Interviewer: The target is a bacterial cell shape determination protein.

Its sequence is: MFSKRNDNTESNSIIGEGSFFKGEFTLNGTLRIDGRYEGEKLEVDNVFVGATGKVKSNIKTVSAVIEGIIIGNIEAKNRVMLMPTSRVLGEIRTPELIIQNGVILEGLCIVSQDPLTNPKETILELYNNGNMDN

The starting minibinder is: SPDSQKVTYYAPADPKNMSLEEAAREGVEQFISIMGGNSKDEELVRKILALAKAERLPDGMAEVEFRVPKSILEEIE

Co-folded model of the target and the binder:
């Protein structure tokens, strides 16, 4: 019998509180981390690091919501949201960065719609040419 | 070539009798759940557990390593 179970592969992966995993994880869908993860690269469509979560890894994702601790660089294709309890050490590159009150963050943040352009050069060009409209 | 996924799971130092075999099974079951599978699927657990190596570290933690081939990763989906 073919019965369509829900399509859970994209929505419900969890590293639970108390777990400690190490490795390079590449997942489709959403990974929630309430435990401890260490690796060189975590690649996932969406990541939620809960308030008890501790991540030491570079992260490549589409979107990230961070409530816990990150040590490493975050590259997101769409969005990074840092919730008030988040503590981040590393660089963030994303087209949209939301930082709420209470965040502790140390590192460079590059917010740019096009990863192929150099935001510094773009800003300097606009400053020197006086471009005010988009 | 099919990629494999190397995973290390650390079970806490627990003087209350978690054997290396129990730690390996716990790590494998949690991995299956993380990848979106059914950790109660005994055949899947046994397949991955057969690939696992477990070792007690000096601090009492169990270190469980397993490399999961792509064919098994696809069964988890």
């Amino acid at each position: 019998m073919f019965s369509k179970r829900n399509d859970n592969t994209e929505s419900n992966s969890i590293i639970g509180e108390g777990s400690f995993f190490k490795g390079e994880f590449t997942l489709n869908g959403t990974l929630r981390i309430d435990g401890r993860y260490e690796g060189e690269k975590l690649e996932v469509d969406n990541v939620f690091v809960g308030a008890t979560g501790k991540v030491k890894s570079n992260i490549k994702t589409v979107s990230a919501v961070i409530e816990g601790i990150i040590i490493g660089n975050i590259e997101a294709k769409n969005r990074v949201m840092l919730m008030p309890t988040s503590r981040v050490l590393g660089e963030i590159r994303t087209p949209e960065l939301i930082i709420q009150n209470g965040v502790i963050l140390e590192g460079l943040c590059i917010v740019s719609q096009d990863p192929l352009t150099n935001p510094k050069e773009t800003i300097l060009e606009l400053y020197n040419n006086g471009n005010m409209d988009n | 070539s099919p990629d494999s996924q190397k995973v290390t799971y650390y079970a806490p130092a627990d003087p209350k009798n978690m054997s290396l075999e129990e730690a390996a099974r716990e790590g494998v079951e949690q991995f299956i759940s993380i990848m979106g599978g059914n950790s109660k699927d005994e055949e899947l657990v046994r397949k991955i557990l057969a690939l696992a190596k477990a070792e007690r570290l000096p601090d009492g933690m169990a270190e469980v390593e397993f490399r999961v081939p792509k064919s098994i990763l696809e069964e988890i989906e």

Every structure and binding outcome here is computed rather than measured.

What does Q30F, in the binder's first helix, do?

Designer: It is predicted to be strongly deleterious. Binder Q30 hydrogen-bonds to target S19 and rests against target F21, whereas the mutant cannot be placed reliably. A rigid ring may fit poorly where the flexible amide sits.

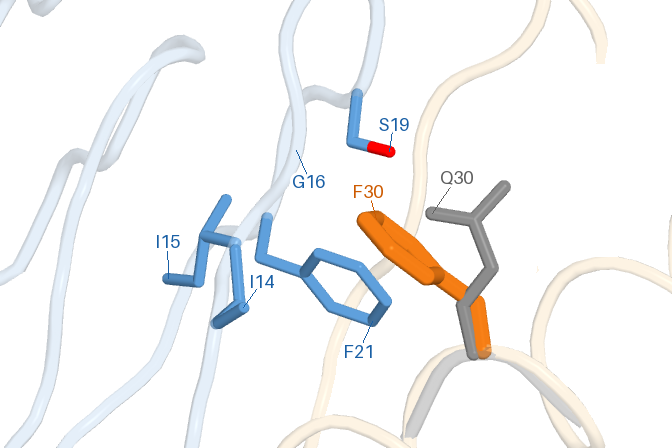
Q30F overlaid on the baseline pose, with the old side chain gray, the new one orange, and target residues including S19 and F21 blue. Each close-up shows one of several predicted models, with close polar atoms joined by dashes; the description keeps to bonds found in a majority of the models.

Interviewer: What about S39P in a binder loop, with M61G in its third strand?

Designer: This mutant outperforms the start in silico and becomes the baseline. Binder position 39 has no stable target contact either way, and glycine removes M61's faint touch on target F20. The contacts don't explain the gain, and neither substitution can be credited alone.

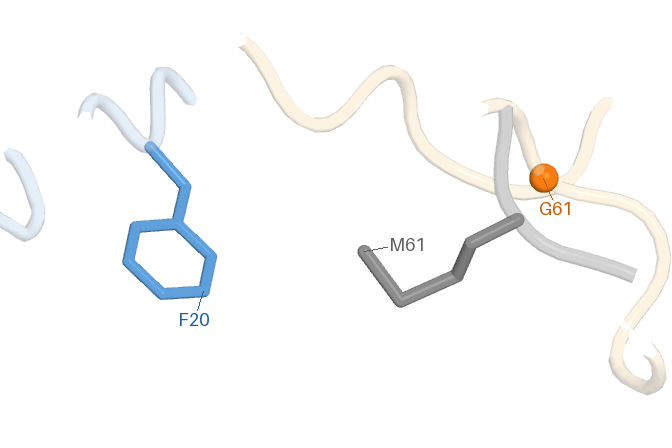
Binder M61G beside target F20.

Interviewer: Suppose the binder then takes T8I in its first strand and I34M in its first helix?

Designer: It is far less likely to bind, by the model. Binder position 8 keeps its backbone pairing with target K22 and adds packing there. Methionine retains I34's contacts with target I15, F21 and F25 and reaches further, but loses the backbone hydrogen bond to target S13. Either substitution could be responsible.

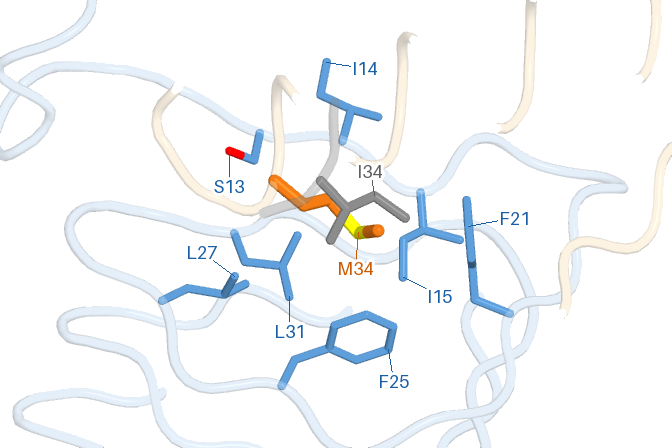
Binder I34M among target S13, I15, F21, F25, L27 and L31.

Interviewer: And K6Y, in the first strand, with I34Q?

Designer: The calculation heavily disfavors the pair, and no dependable complex emerges. Binder K6 only grazes target K22, G23 and E24, while I34 sits among hydrophobic side chains. I suspect the cost of burying a polar amide there, though this mutant doesn't isolate it.

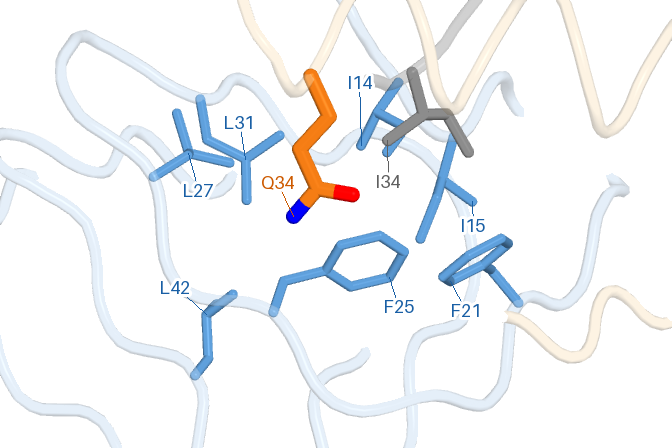
Binder I34Q with target I15, F21, F25 and L27.

Interviewer: How does I34H fare alone?

Designer: It underperforms badly in silico, with no trustworthy binding arrangement. Histidine's flat, polar ring is probably a poor replacement for isoleucine against the greasy surface of target I15, F21 and F25.

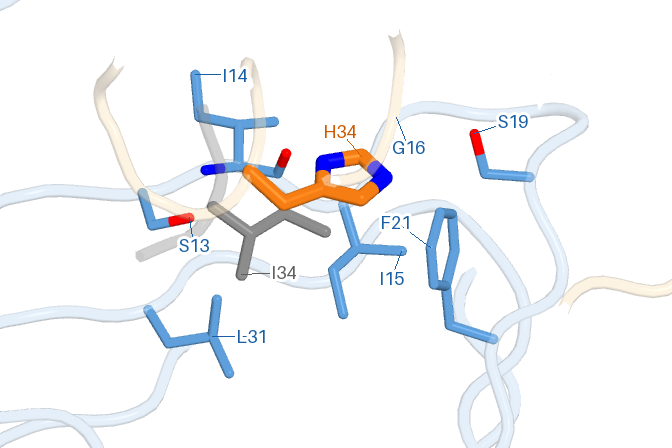
Binder I34H near target S13, I15 and F21.

Interviewer: What does Q30F do with S39P and M61G present?

Designer: Again it is predicted to be severely damaging. Glutamine's contacts with target S19 and F21 give way to an uncertain placement, so those substitutions don't rescue it.

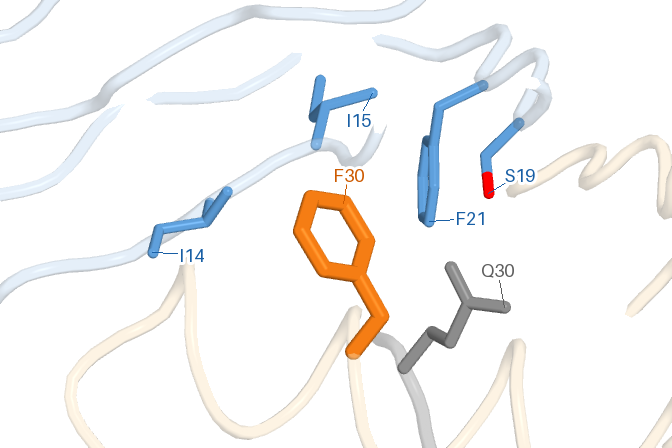
Binder Q30F near target I14, I15, S19 and F21.

Interviewer: And Y9F, in the binder's first strand?

Designer: That is predicted to be deleterious, though less drastically. Both rings lie against target F21. The missing hydroxyl apparently contributes something, but the contacts don't show what.

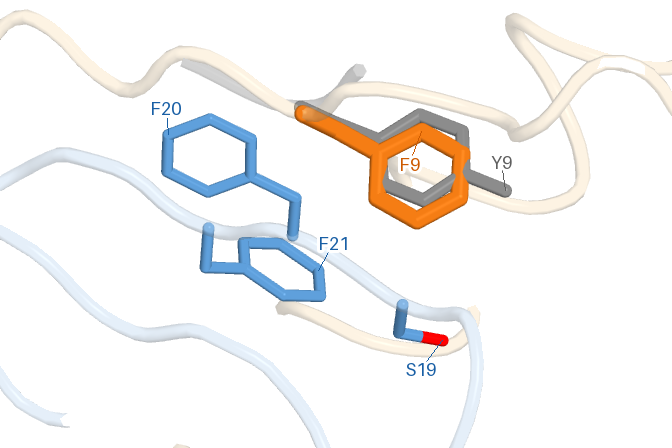
Binder Y9F beside target S19, F20 and F21.

Interviewer: What happens with Q5A, earlier in that strand?

Designer: The model makes binding much less likely. Binder Q5 hydrogen-bonds to the backbone of target E24, while alanine has no lasting contact. Its methyl group cannot make that bond, which may anchor this end of the strand.

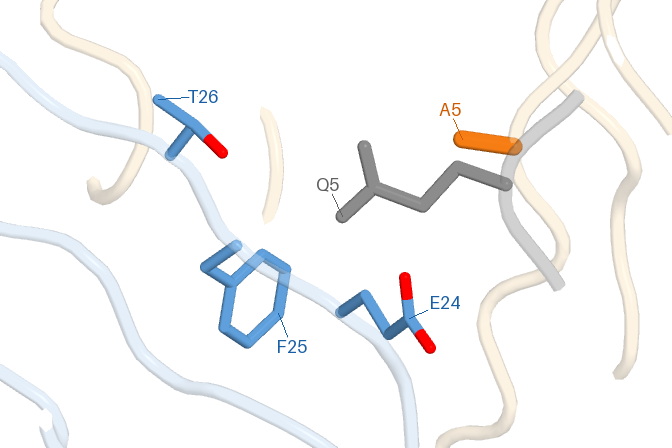
Binder Q5A with target E24, F25 and T26.

Interviewer: How about Q30L in the helix?

Designer: It is strongly disfavored by the calculation. Leucine still meets target F21 but cannot hydrogen-bond to target S19. Binder Q5 also loses its bond to target E24, suggesting a disturbance that spreads across the interface.

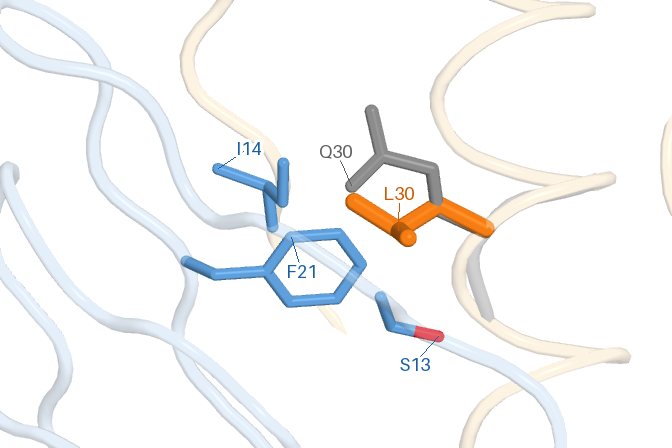
Q30L near target S13, I14 and F21, with the baseline binder overlaid on the mutant's pose.

Interviewer: What does Y9I do to the binder?

Designer: The prediction is that it is highly damaging. Tyrosine leans on target F21, but with isoleucine the model finds no convincing complex. Since phenylalanine costs less, an aromatic ring seems to matter beyond simple hydrophobicity.

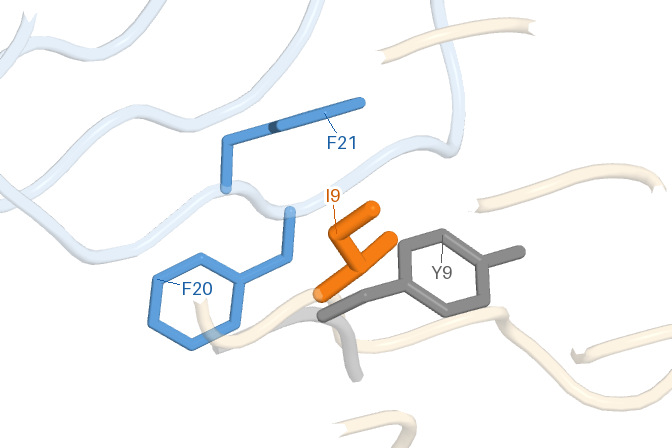
Binder Y9I beside target F20 and F21.

Interviewer: And I34A?

Designer: In silico, it falls far below the baseline. Alanine merely brushes target S13, I14 and L31, giving up the S13 hydrogen bond and the packing against I15, F21 and F25. Binder Y9 gains contact with target S19, but that apparently cannot make up for an underfilled hydrophobic patch.

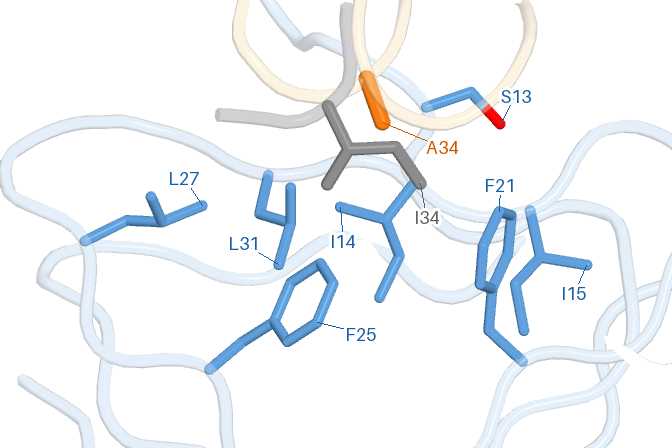
Binder I34A among target S13, I14, I15, F21, F25 and L31.

Interviewer: What about G27L, also in the binder's first helix?

Designer: The calculation disfavors it sharply. The glycine makes only glancing contact with target F21, and the mutant has no reliable docking position. Leucine may lack room, possibly within the binder itself, but the contacts don't settle this.

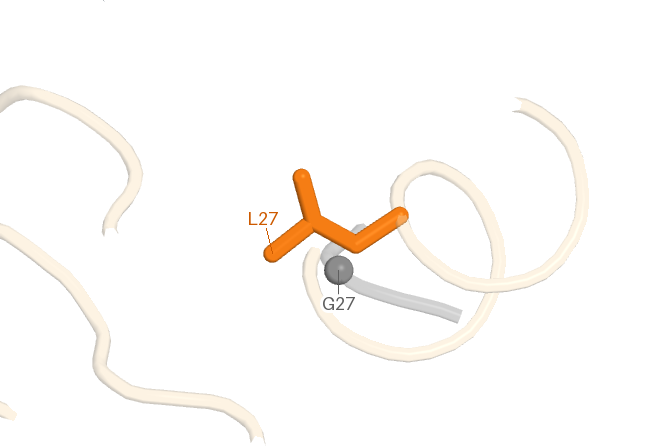
Binder G27L, with no target residue near enough to draw.

Interviewer: How does Q5L compare with the baseline?

Designer: It is much less likely to bind, by the model, which cannot position it with confidence. Leucine has roughly glutamine's bulk but no amide to bond with the backbone of target E24. Together with Q5A, this points to a need for hydrogen bonding.

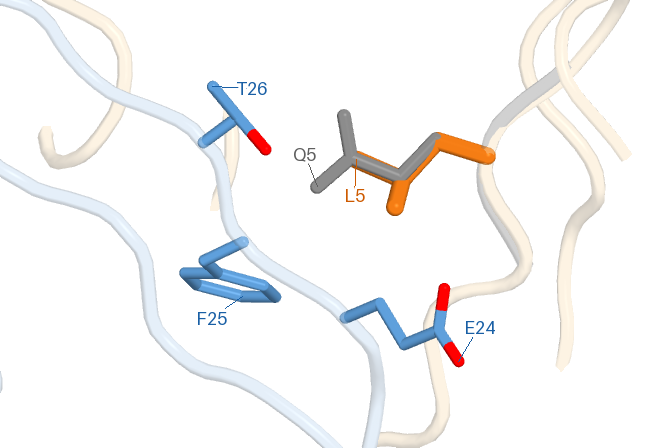
Binder Q5L overlaid on the baseline pose, near target E24, F25 and T26.

Interviewer: And E77Q, in the loop at the binder's C-terminus?

Designer: This is predicted to be beneficial, and it joins S39P and M61G in the baseline. Glutamate has no persistent target contact, whereas glutamine hydrogen-bonds to the backbone of target T26. A neutral amide can donate a hydrogen bond where a carboxylate cannot, which plausibly explains the gain.

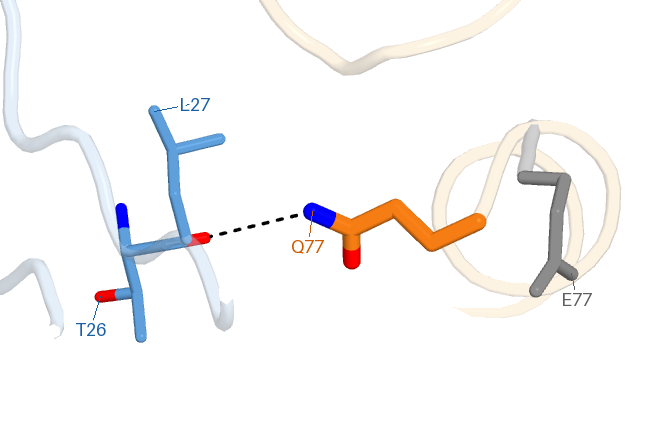
Binder E77Q beside target T26 and L27.

Interviewer: What if the binder takes Q5N and Q30S together?

Designer: The pair is predicted to be neutral, so the baseline stays. Asparagine preserves the bond to target E24's backbone. Serine still touches target F21 but lacks the bond to target S19. That bond therefore looks dispensable here, and the trouble with leucine and phenylalanine may lie more in their hydrophobic bulk.

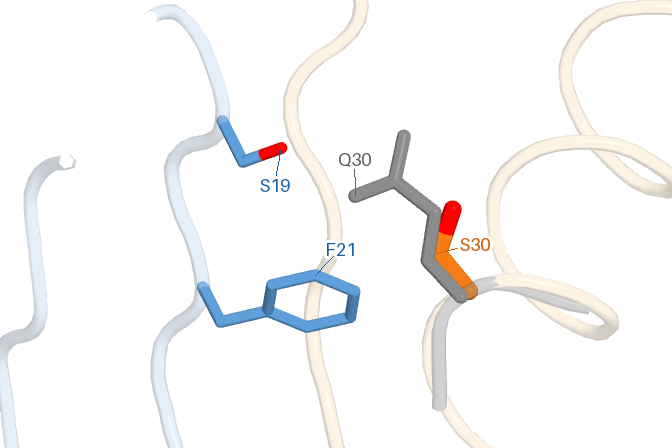
Binder Q30S with target S19 and F21.

Interviewer: How does I34H behave with E77Q in place?

Designer: It remains strongly deleterious in the prediction, without a credible bound arrangement. The added terminal hydrogen bond seems unable to replace isoleucine's fit against target I15, F21 and F25.

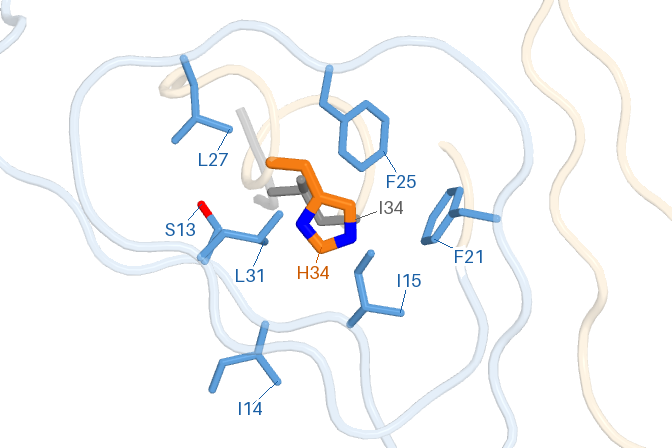
Binder I34H among target I15, F21, F25 and L27.

Interviewer: And Q30T combined with the reversal Q77E?

Designer: That mutant greatly underperforms in silico. Threonine keeps contact with target F21, but the bonds to target S19 and T26 disappear. Binder V7 and M35 also lose target F25 and L27, respectively, although binder S33 gains a backbone hydrogen bond to target S13. Undoing E77Q probably contributes, while threonine's share is unclear.

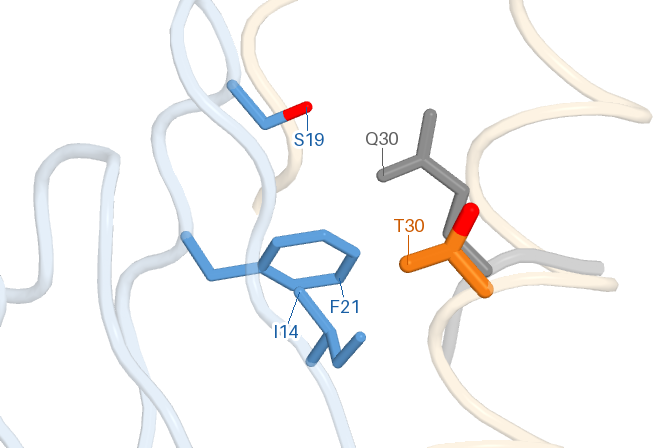
Binder Q30T near target I14, S19 and F21.

Interviewer: What does M35F, in the binder's first helix, do?

Designer: It is predicted to be advantageous and enters the baseline. Methionine contacts target L27, while phenylalanine engages both L27 and target F25. The broad ring probably covers this hydrophobic surface more fully.

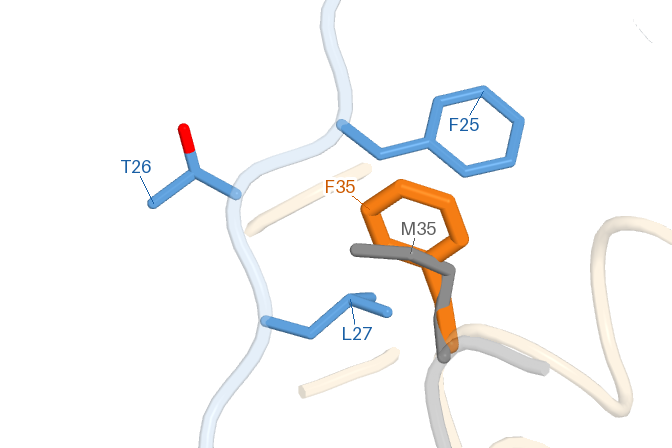
Binder M35F beside target F25, T26 and L27.

Interviewer: And K6E with Y10T, both in the binder's first strand?

Designer: Together they are heavily disfavored by the calculation. Binder position 6 stays at the fringe of the interface. Threonine keeps Y10's backbone pairing and packing with target F20 but loses contact with target K22, which binder T8 picks up. Losing the ring against that lysine may hurt, but so might the charge reversal.

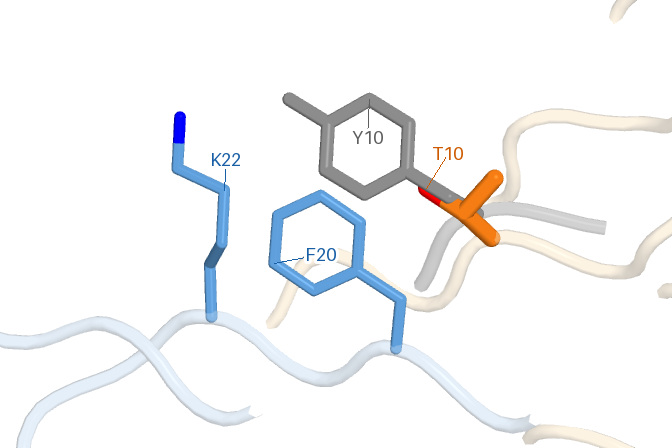
Binder Y10T with target F20 and K22.

Interviewer: Which design ranks highest overall?

Designer: The one carrying M35F, S39P, M61G and E77Q. It far outperforms the start in silico, and its interface is confidently predicted.

Its sequence is: SPDSQKVTYYAPADPKNMSLEEAAREGVEQFISIFGGNPKDEELVRKILALAKAERLPDGGAEVEFRVPKSILEEIQ

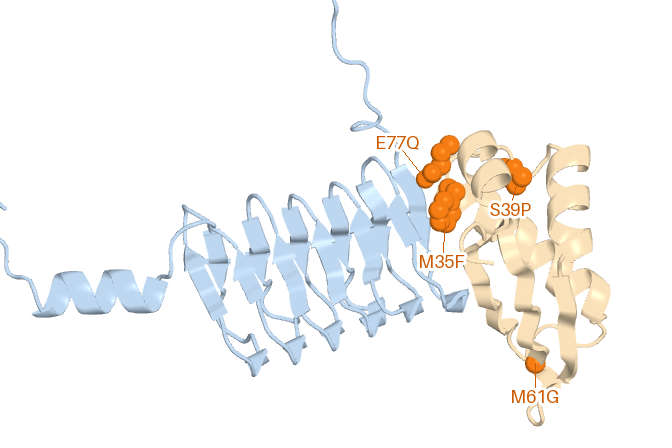
The whole final complex, with the target pale blue, the binder pale orange, and side chains that differ from the start as orange spheres.

Interviewer: So what does this target want from a binder?

Designer: The predictions favor a paired strand alongside a hydrophobic helix face. Binder T8 and Y10 make backbone hydrogen bonds with target K22 and F20, while binder V7 and Y9 cover target F21. Tyrosine is the best residue tried at binder position 9.

On the binder's helix, isoleucine is favored at 34, against target I15, F21, F25 and L27, and phenylalanine at 35, which joins binder F31 on target F25. Amides are favored at binder positions 5 and 77, where they reach the backbone of target E24 and T26. Glutamine suits binder position 30, with serine tolerated alongside Q5N.

In the binder, the predictions argue against bulky hydrophobics at 30, leucine at 27, small or polar residues at 34, and nonpolar ones at 5. They also support keeping Y10, P39 and G61, though that evidence comes only from paired substitutions.